Our target is Selenoprotein W, from Deuterostomia, and this sequence may be just one domain of it: MQLCILIIINIVAYLRLKTELEDQFDDLKFEVEATRSVTGYFEVSVNGKLVHSKKGGDGYVDSPSKLEKIVKAVEAAQ

The site is a mostly helical surface, with acidic residues scattered among hydrophobic and basic ones. Facing it is an antibody Fv, which starts out as: VH: EVQLQQSGAELVKPGASVKLSCTASGFTYTRFQIHWVKQRPEKGLEWIGRIILRRGATKYDPKFQDKATITADTSSNTAYLQLSSLTSEDTAVYYCAGAYTLELDYWGQGTTLTVSS VL: DIQMTQSPASLSASVGETVTITCRASGNVNQFLAWYQQKQGKSPQLLVYNANKLADGVPSRFSGSGSGTQYSLKINSLQPEDFGSYYCQHTYIYPRTFGGGTKLEIK

Predicted structure:
């Protein structure tokens, strides 16, 4: 099963998350959408379900617990 | 806090196999990984491979793919490194190291393996 | 596979000096670069991750820098406890290889 993960903006934060997720799972499909303006969005959806939202107050994925939440969502969708 | 306890020193003959162990405690995430690292004095640190402890998924450096087998027992939170067809080149200290992400945050005490006839 | 070339292999310095250790990657590692310290007879310890972020408890006299294929670890005002071996490791693609190490000795 391949998962579509939508991540908006901040190439460095995106590359870190992508590498961390590819470290845990094979065959992930990443769909990346960059905004045309500096909005500070960093929104992660797994198969259309939002699981991490910087706009909603989550910030970047910069802690073990934030990453684990996303990992659990990917596991559940498989 | 995460702790890694490794099995004791081994003295084995060439051609034999050995199985080293690393027991993890104090971790809380399903993504926790055990990595194995070889250290010979003249070669420094060499990455062998890793296992995701709760899922059993492995990755290896290709140069160790025919030498090393990494397994885990989830009931005891123990990872194993099995080394086959031992030669003098396998004489080293072997570390297990734990990671929640990409970096090796936690290290066991090391296990000395001596391969001698 | 990405290979790490670390230099110098050994370095002699006095307490109070500033030293720099470098690692060159054979391909872009995108800031996924860690530094480890190993004191004599001990296990390695993480010093720096993500090229320039200090691990918890690491003194501020340590700093990492670099991008792309070129990375450095700088130790300002060396202390007696800083002598030992240092290793870089890229944490990008598998295999996640180490540099050859740098032995930092007291002059």
């Amino acid at each position: 099963m391949q998962l579509c993960i939508l991540i908006i903006i901040n190439i460095v934060a995106y590359l870190r998350l992508k590498t961390e997720l590819e470290d845990q799972f094979d065959d992930l499909k990443f769909e990346v959408e960059a905004t045309r303006s500096v909005t500070g969005y960093f929104e992660v959806s797994v198969n259309g379900k939002l699981v991490h939202s910087k706009k909603g107050g989550d910030g970047y994925v910069d802690s073990p617990s934030k990453l684990e939440k996303i990992v659990k969502a990917v596991e559940a969708a498989q | 806090e995460v702790q890694l306890q490794q099995s004791g020193a081994e003295l084995v003959k060439p051609g034999a196999s050995v199985k080293l162990s690393c027991t993890a405690s104090g971790f809380t995430y399903t993504r926790f990984q055990i990595h194995w690292v070889k250290q010979r004095p003249e070669k420094g640190l060499e990455w062998i491979g890793r296992i995701i402890l709760r899922r059993g998924a492995t990755k290896y450096d290709p140069k160790f793919q025919d030498k090393a087998t990494i397994t885990a027992d989830t009931s005891s939170n123990t990872a194993y490194l099995q080394l086959s067809s031992l030669t003098s080149e396998d004489t080293a200290v072997y570390y297990c190291a734990g990671a929640y992400t990409l970096e090796l945050d936690y290290w066991g005490q090391g296990t000395t393996l001596t391969v001698s006839s | 596979d990405i290979q790490m070339t670390q230099s110098p292999a050994s370095l002699s310095a006095s307490v109070g000096e500033t030293v720099t250790i470098t690692c060159r990657a054979s391909g872009n590692v995108n800031q996924f670069l860690a530094w480890y310290q190993q004191k004599q007879g001990k296990s390695p310890q993480l010093l720096v991750y993500n090229a320039n972020k200090l691990a918890d408890g690491v003194p501020s006299r340590f700093s990492g820098s670099g991008s792309g294929t070129q990375y450095s670890l700088k130790i300002n005002s060396l202390q007696p406890e800083d002598f030992g071996s240092y290793y870089c490791q890229h944490t990008y693609i598998y295999p996640r290889t180490f540099g050859g190490g740098t032995k930092l000795e007291i002059k």

Numbering runs sequentially along each chain, rather than by an antibody convention. Every structure and binding outcome you'll see is computed from a model, not measured.

## Heavy-chain R31H

We begin in CDR-H1 with heavy-chain R31H. The arginine lies against target Q24, P64 and L67 and forms a salt bridge with E68. If I had to sum up the predicted binding, it'd be far better, so this becomes the best design so far.

Histidine gives up the salt bridge, keeps the hydrogen bonds to Q24 and the P64 backbone, and adds packing against E68 and V71. A compact polar ring seems to suit this partly hydrophobic pocket better than a long, charged chain.

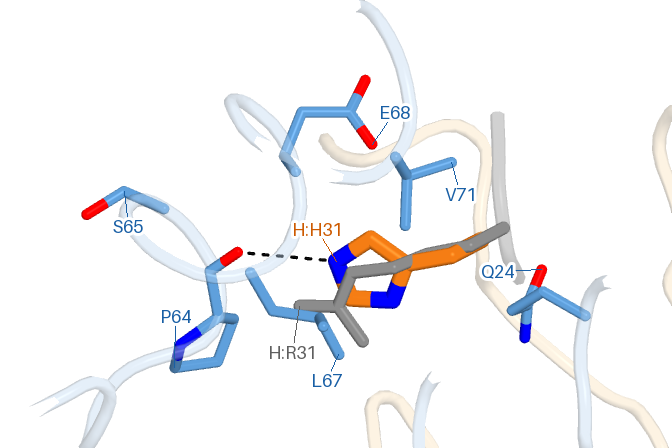
Heavy-chain R31H near target Q24, P64, L67, E68 and V71, with the old side chain gray, the new one orange and the target blue. Here and below, any dashes link polar atoms that lie close in one sampled model; the text follows the consensus of the predictions, so the two can differ.

## Light-chain F32W and Y49R

Next come light-chain F32W and Y49R. The phenylalanine rests on target L15 and R16, while the framework tyrosine has no lasting contact. Binding-wise, this variant is predicted to be impaired, and we leave it behind.

Tryptophan adds a hydrogen bond to target T19, the arginine finds no partner, and light-chain N30 loses touch with L15. The contacts don't tell us which change is responsible.

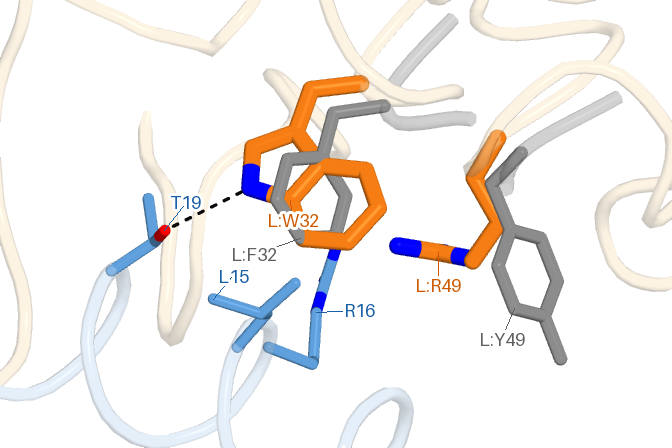
Light-chain F32W and Y49R, with target L15, R16 and T19.

## Heavy-chain T101Y and light-chain F32R

Now we pair heavy-chain T101Y with light-chain F32R. The threonine hydrogen-bonds to target R16 and touches E20, and the phenylalanine covers L15 and R16. Think of this pair as a large downgrade to predicted binding; neither change stays.

The model can't place the antibody reliably, so there are no contacts to read. Extra bulk and a positive charge beside R16 are both plausible culprits.

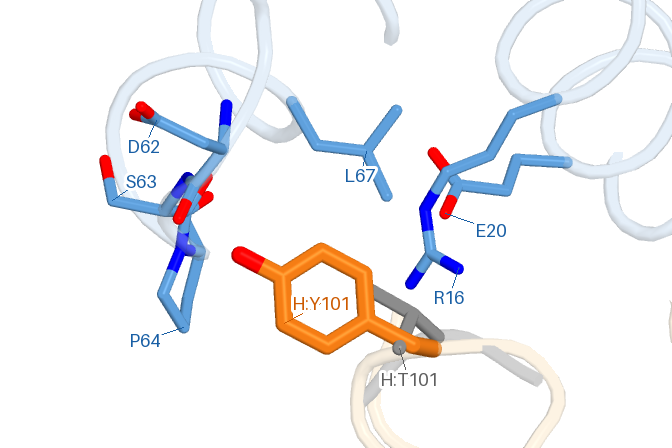
Heavy-chain T101Y, with target R16, E20, P64 and L67.

## Heavy-chain T101L and L102Y

Heavy-chain T101L and L102Y change neighbors in CDR-H3. The threonine bonds to target R16, and the leucine lies across R16, T19 and E20. My summary of the prediction would be far worse, so we drop both.

The whole pose shifts. The new leucine sits by target D62, S63 and L67, the tyrosine misses T19, and heavy-chain H31 loses Q24. Perhaps two larger side chains can't fit without moving the antibody.

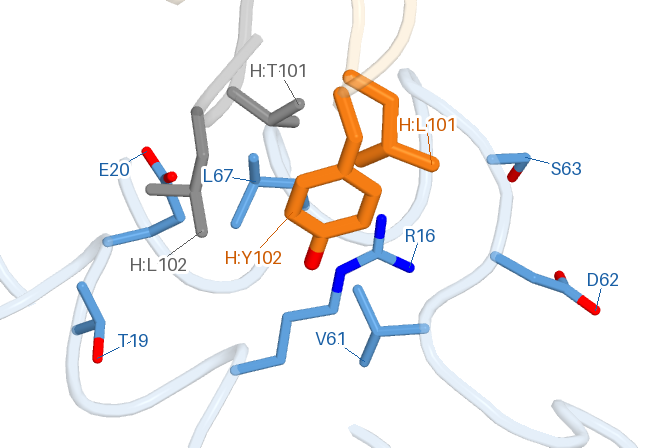
Heavy-chain T101L and L102Y, with target R16, T19, E20, D62, S63 and L67.

## Heavy-chain Y29N and I52V

Heavy-chain Y29N and I52V both shrink a side chain. The tyrosine spans target P64, S65 and E68, and the isoleucine meets Q24. Binding-wise, the prediction is for an impaired variant, which we set aside.

Valine still reaches Q24, but asparagine holds only E68. I suspect the lost aromatic surface, though this pair alone can't establish that.

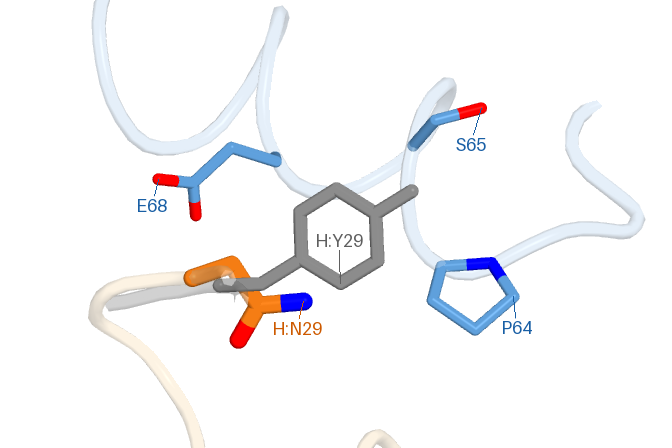
Heavy-chain Y29N, with target P64, S65 and E68.

## Light-chain Y49E

Light-chain Y49E replaces the framework tyrosine that has no regular partner on the target. Think of it as a neutral change for predicted binding, so the tyrosine stays.

Glutamate could complement target R16, but it only grazes it, probably too loosely to help.

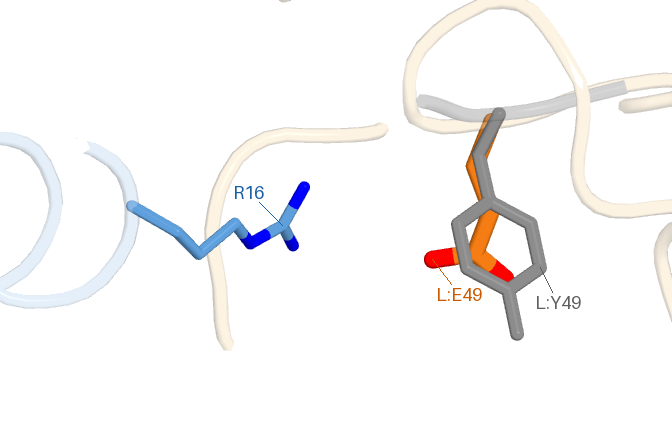
Light-chain Y49E, with target R16.

## Light-chain Q31P

In CDR-L1, light-chain Q31P replaces a glutamine that just brushes target V12. In a word, predicted binding is better, and the proline joins H31 in the best design so far.

Proline hardly touches V12 either. Elsewhere, light-chain F32 reaches target T19, and heavy-chain R50 and K59 form salt bridges with D23 and D26, although light-chain N30 loses L15. Proline restricts the backbone, so it may help by steadying the loop.

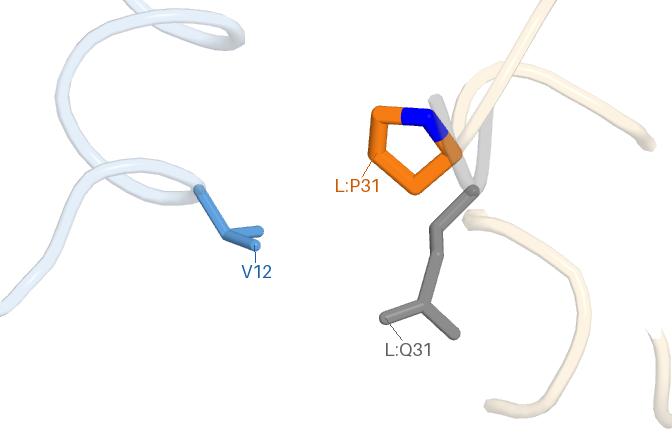
Light-chain Q31P, with target V12.

## Heavy-chain T101L

Here is heavy-chain T101L alone, replacing the threonine that bonds to target R16 and touches E20. Binding-wise, the model finds it impaired, and we keep threonine.

Leucine contacts E20, P64 and L67, but has no hydroxyl to offer R16. A small polar residue apparently matters more here than added hydrophobic contact, which fits both earlier variants at this position.

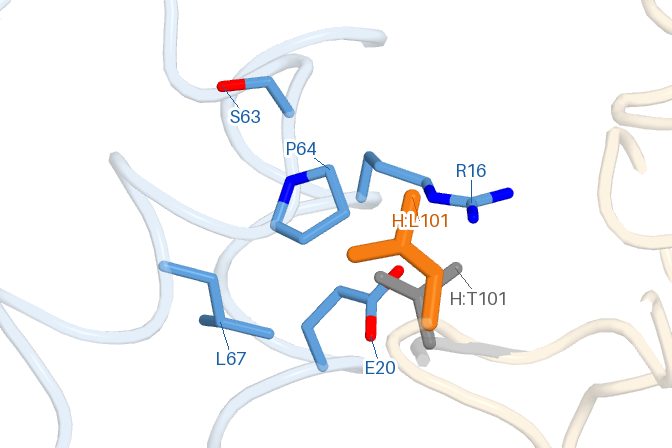
Heavy-chain T101L, with target R16, E20, P64 and L67.

## Heavy-chain H31Q

Heavy-chain H31Q replaces the ring nestled among target Q24, P64, L67, E68 and V71. Think of this as neutral for modeled binding; histidine remains.

Glutamine keeps the backbone hydrogen bond to Q24 and bonds to the P64 backbone. It packs less widely, and heavy-chain T30 loses some contact with E68. Its similar reach and polarity may be enough to stand in for histidine.

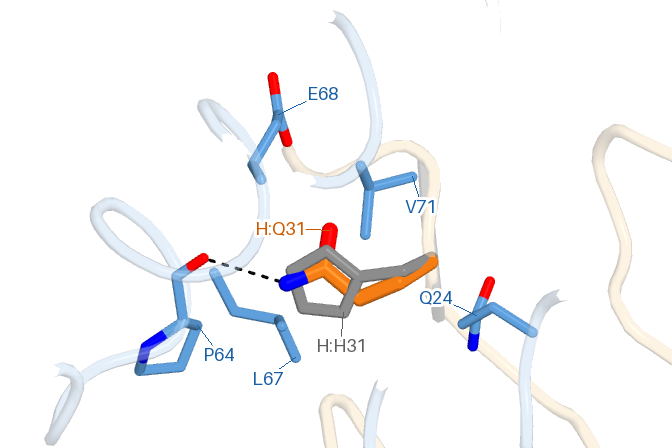
Heavy-chain H31Q, with target Q24, P64, L67, E68 and V71.

## Light-chain N50W

Light-chain N50W changes a CDR-L2 asparagine that touches and hydrogen-bonds to target R16. If I had one word for the predicted binding, it'd be worse, so asparagine stays.

Tryptophan lies against R16 and reaches D62, but the hydrogen bond is gone. Arginine is a hydrogen-bond donor, and it likely prefers asparagine's oxygen to a large ring here.

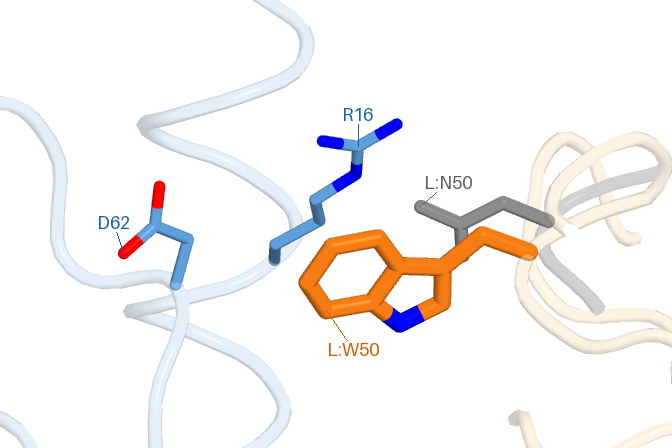
Light-chain N50W, with target R16 and D62.

## Heavy-chain H31N

With heavy-chain H31N, we return to the histidine between target Q24 and the helix bearing P64 through V71. Binding-wise, this variant is expected to be impaired, and it isn't kept.

Only the backbone hydrogen bond to Q24 survives. Asparagine is one carbon shorter than glutamine, and probably too short to fill the pocket.

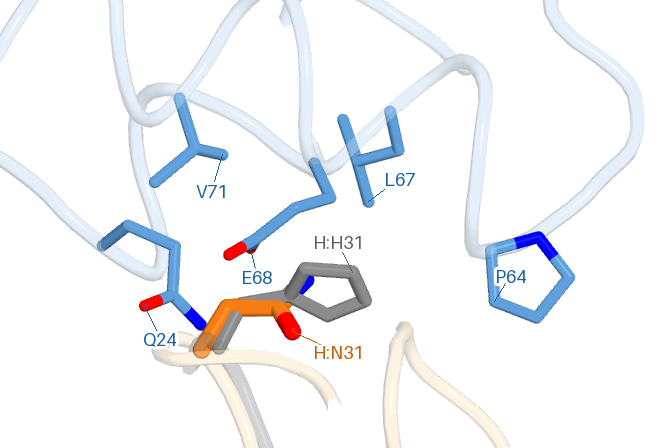
Heavy-chain H31N, with target Q24, P64, L67, E68 and V71.

## Light-chain N50K and Y92G

Now take light-chain N50K and Y92G. The asparagine bonds to target R16, while the tyrosine only skims T19. Think of them as a downgrade to predicted binding, and we keep neither.

Lysine loses the hydrogen bond and puts a positive charge beside R16, while glycine stays marginal at T19. Repulsion is a likely explanation, but glycine could also loosen its loop.

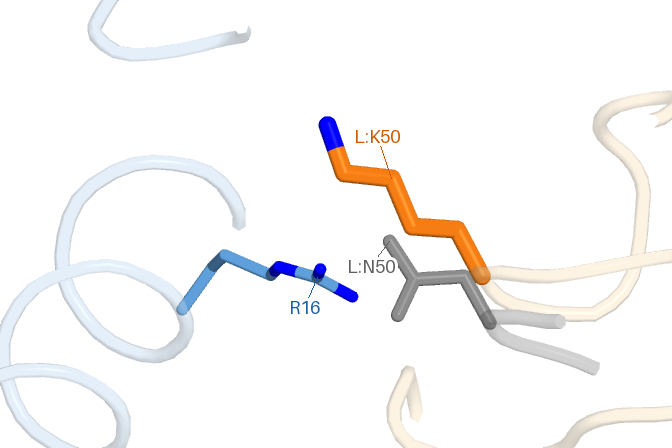
Light-chain N50K, with target R16.

## Heavy-chain H31W

Heavy-chain H31W enlarges the ring that contacts target Q24, P64, L67, E68 and V71. Summed up in a word, the binding prediction is worse, so histidine holds its place.

Tryptophan touches all the same residues, yet the backbone hydrogen bond to Q24 disappears, and heavy-chain T30 lets go of E68. The bulkier ring probably pushes the loop out of position.

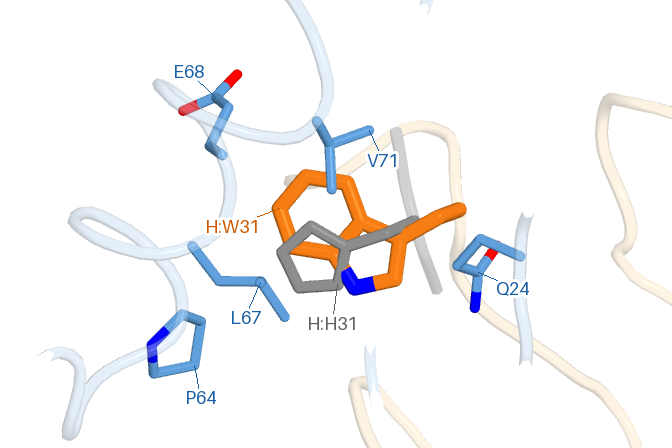
Heavy-chain H31W, with target Q24, P64, L67, E68 and V71.

## Heavy-chain E103W and light-chain R96Y

Heavy-chain E103W and light-chain R96Y replace charges with aromatics. The glutamate forms a salt bridge with target R16, and the arginine forms one with D23. Binding-wise, the variant is predicted to be severely impaired, and we discard it.

No trustworthy model of the complex emerges. Those salt bridges may anchor the interface, but we can't separate their contributions.

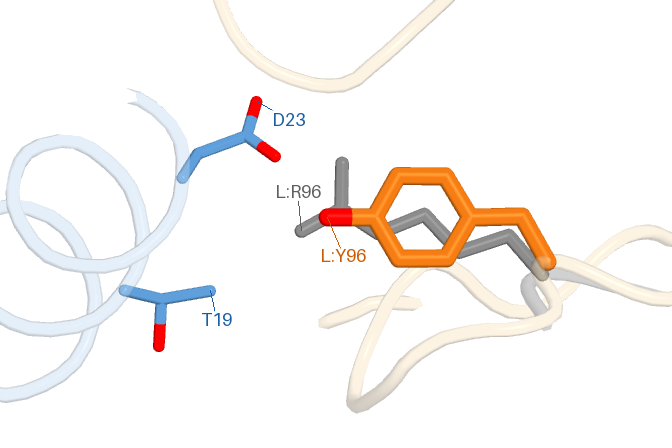
Light-chain R96Y laid onto the earlier design's pose, with target T19 and D23.

## Heavy-chain A57K and light-chain N30I

Heavy-chain A57K and light-chain N30I change residues that, at this point, make no consistent contact with the target. Think of the pair as an upgrade to predicted binding; both enter the best design so far.

Lysine forms a salt bridge with target D26 and hydrogen-bonds to the backbone of E22, D23 and F25, while isoleucine settles against L15. Heavy-chain R50 and K59 lose their salt bridges, and light-chain F32 loses T19. Each newcomer matches its surroundings, positive by acidic and hydrophobic by hydrophobic, so either or both could explain the gain.

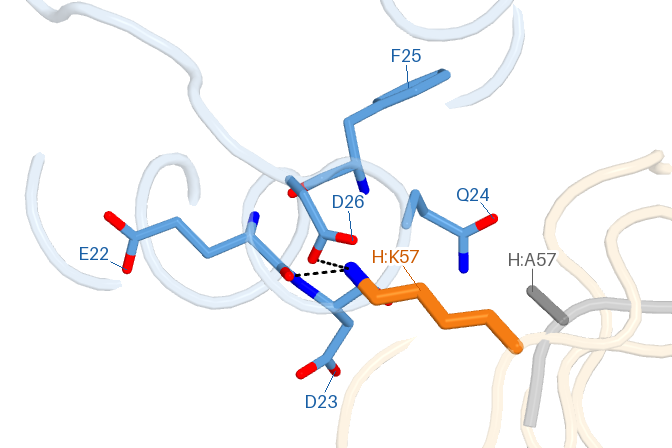
Heavy-chain A57K, with target E22, D23, F25 and D26.

## Heavy-chain Y29N

Here heavy-chain Y29N comes alone, replacing the tyrosine across target P64, S65 and E68. My one word for its predicted binding would be worse, and tyrosine stays.

Asparagine touches P64 and E68 and even bonds to the P64 backbone, but it loses S65, and heavy-chain K57 loses its bonds to the E22 and F25 backbone. As the earlier pair suggested, this spot seems to favor a broad ring.

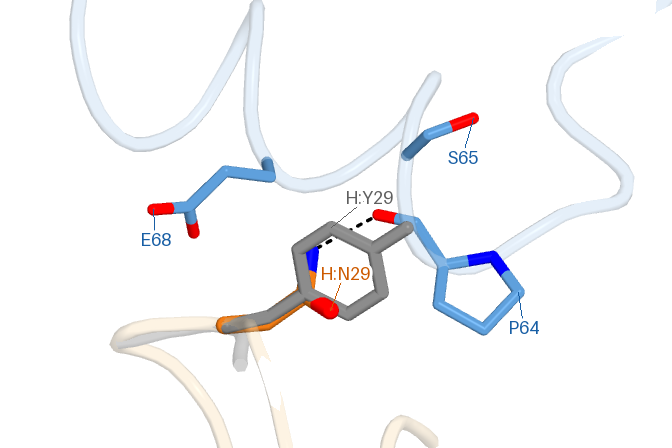
Heavy-chain Y29N, with target P64, S65 and E68.

## Putting it together

The best design overall carries heavy-chain R31H and A57K with light-chain N30I and Q31P. It has a confidently modeled interface and is predicted to bind far better than the start: VH: EVQLQQSGAELVKPGASVKLSCTASGFTYTHFQIHWVKQRPEKGLEWIGRIILRRGKTKYDPKFQDKATITADTSSNTAYLQLSSLTSEDTAVYYCAGAYTLELDYWGQGTTLTVSS VL: DIQMTQSPASLSASVGETVTITCRASGNVIPFLAWYQQKQGKSPQLLVYNANKLADGVPSRFSGSGSGTQYSLKINSLQPEDFGSYYCQHTYIYPRTFGGGTKLEIK

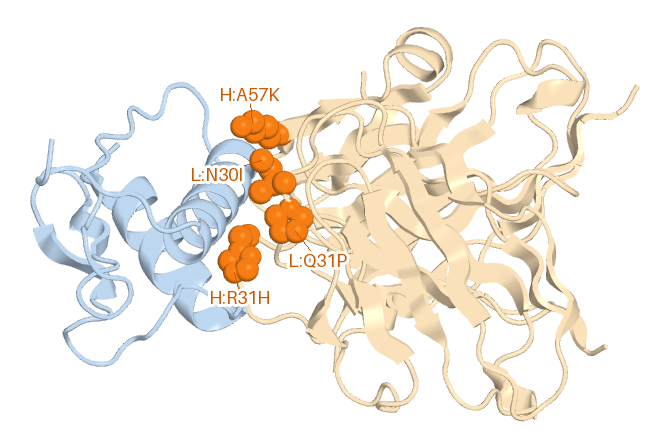
The final complex, with the target pale blue, the binder pale orange and the side chains that differ from the start as orange spheres.

So what does this target want? In the pocket between its Q24 and V71, the predictions favor a medium-sized polar residue at heavy-chain 31, histidine or glutamine. Beside it, they favor aromatic heavy-chain Y29 over target P64 and S65, with heavy-chain T30 bonding to E68.

Around target R16, they favor small hydrogen-bonding partners, heavy-chain T101 and light-chain N50, along with the negative charge of heavy-chain E103. The acidic D23 and D26 pair with positive light-chain R96 and heavy-chain K57. Hydrophobic light-chain I30 and F32 cover target L15, with light-chain P31 between them. The evidence for E103, R96, K57, I30 and F32 comes only from paired changes.

The predictions argue against arginine, asparagine or tryptophan at heavy-chain 31, and against trading the hydrogen bonds to R16 for bulk. More tentatively, avoid placing a positive charge beside R16 or replacing the salt bridges to R16 and D23 with aromatic rings.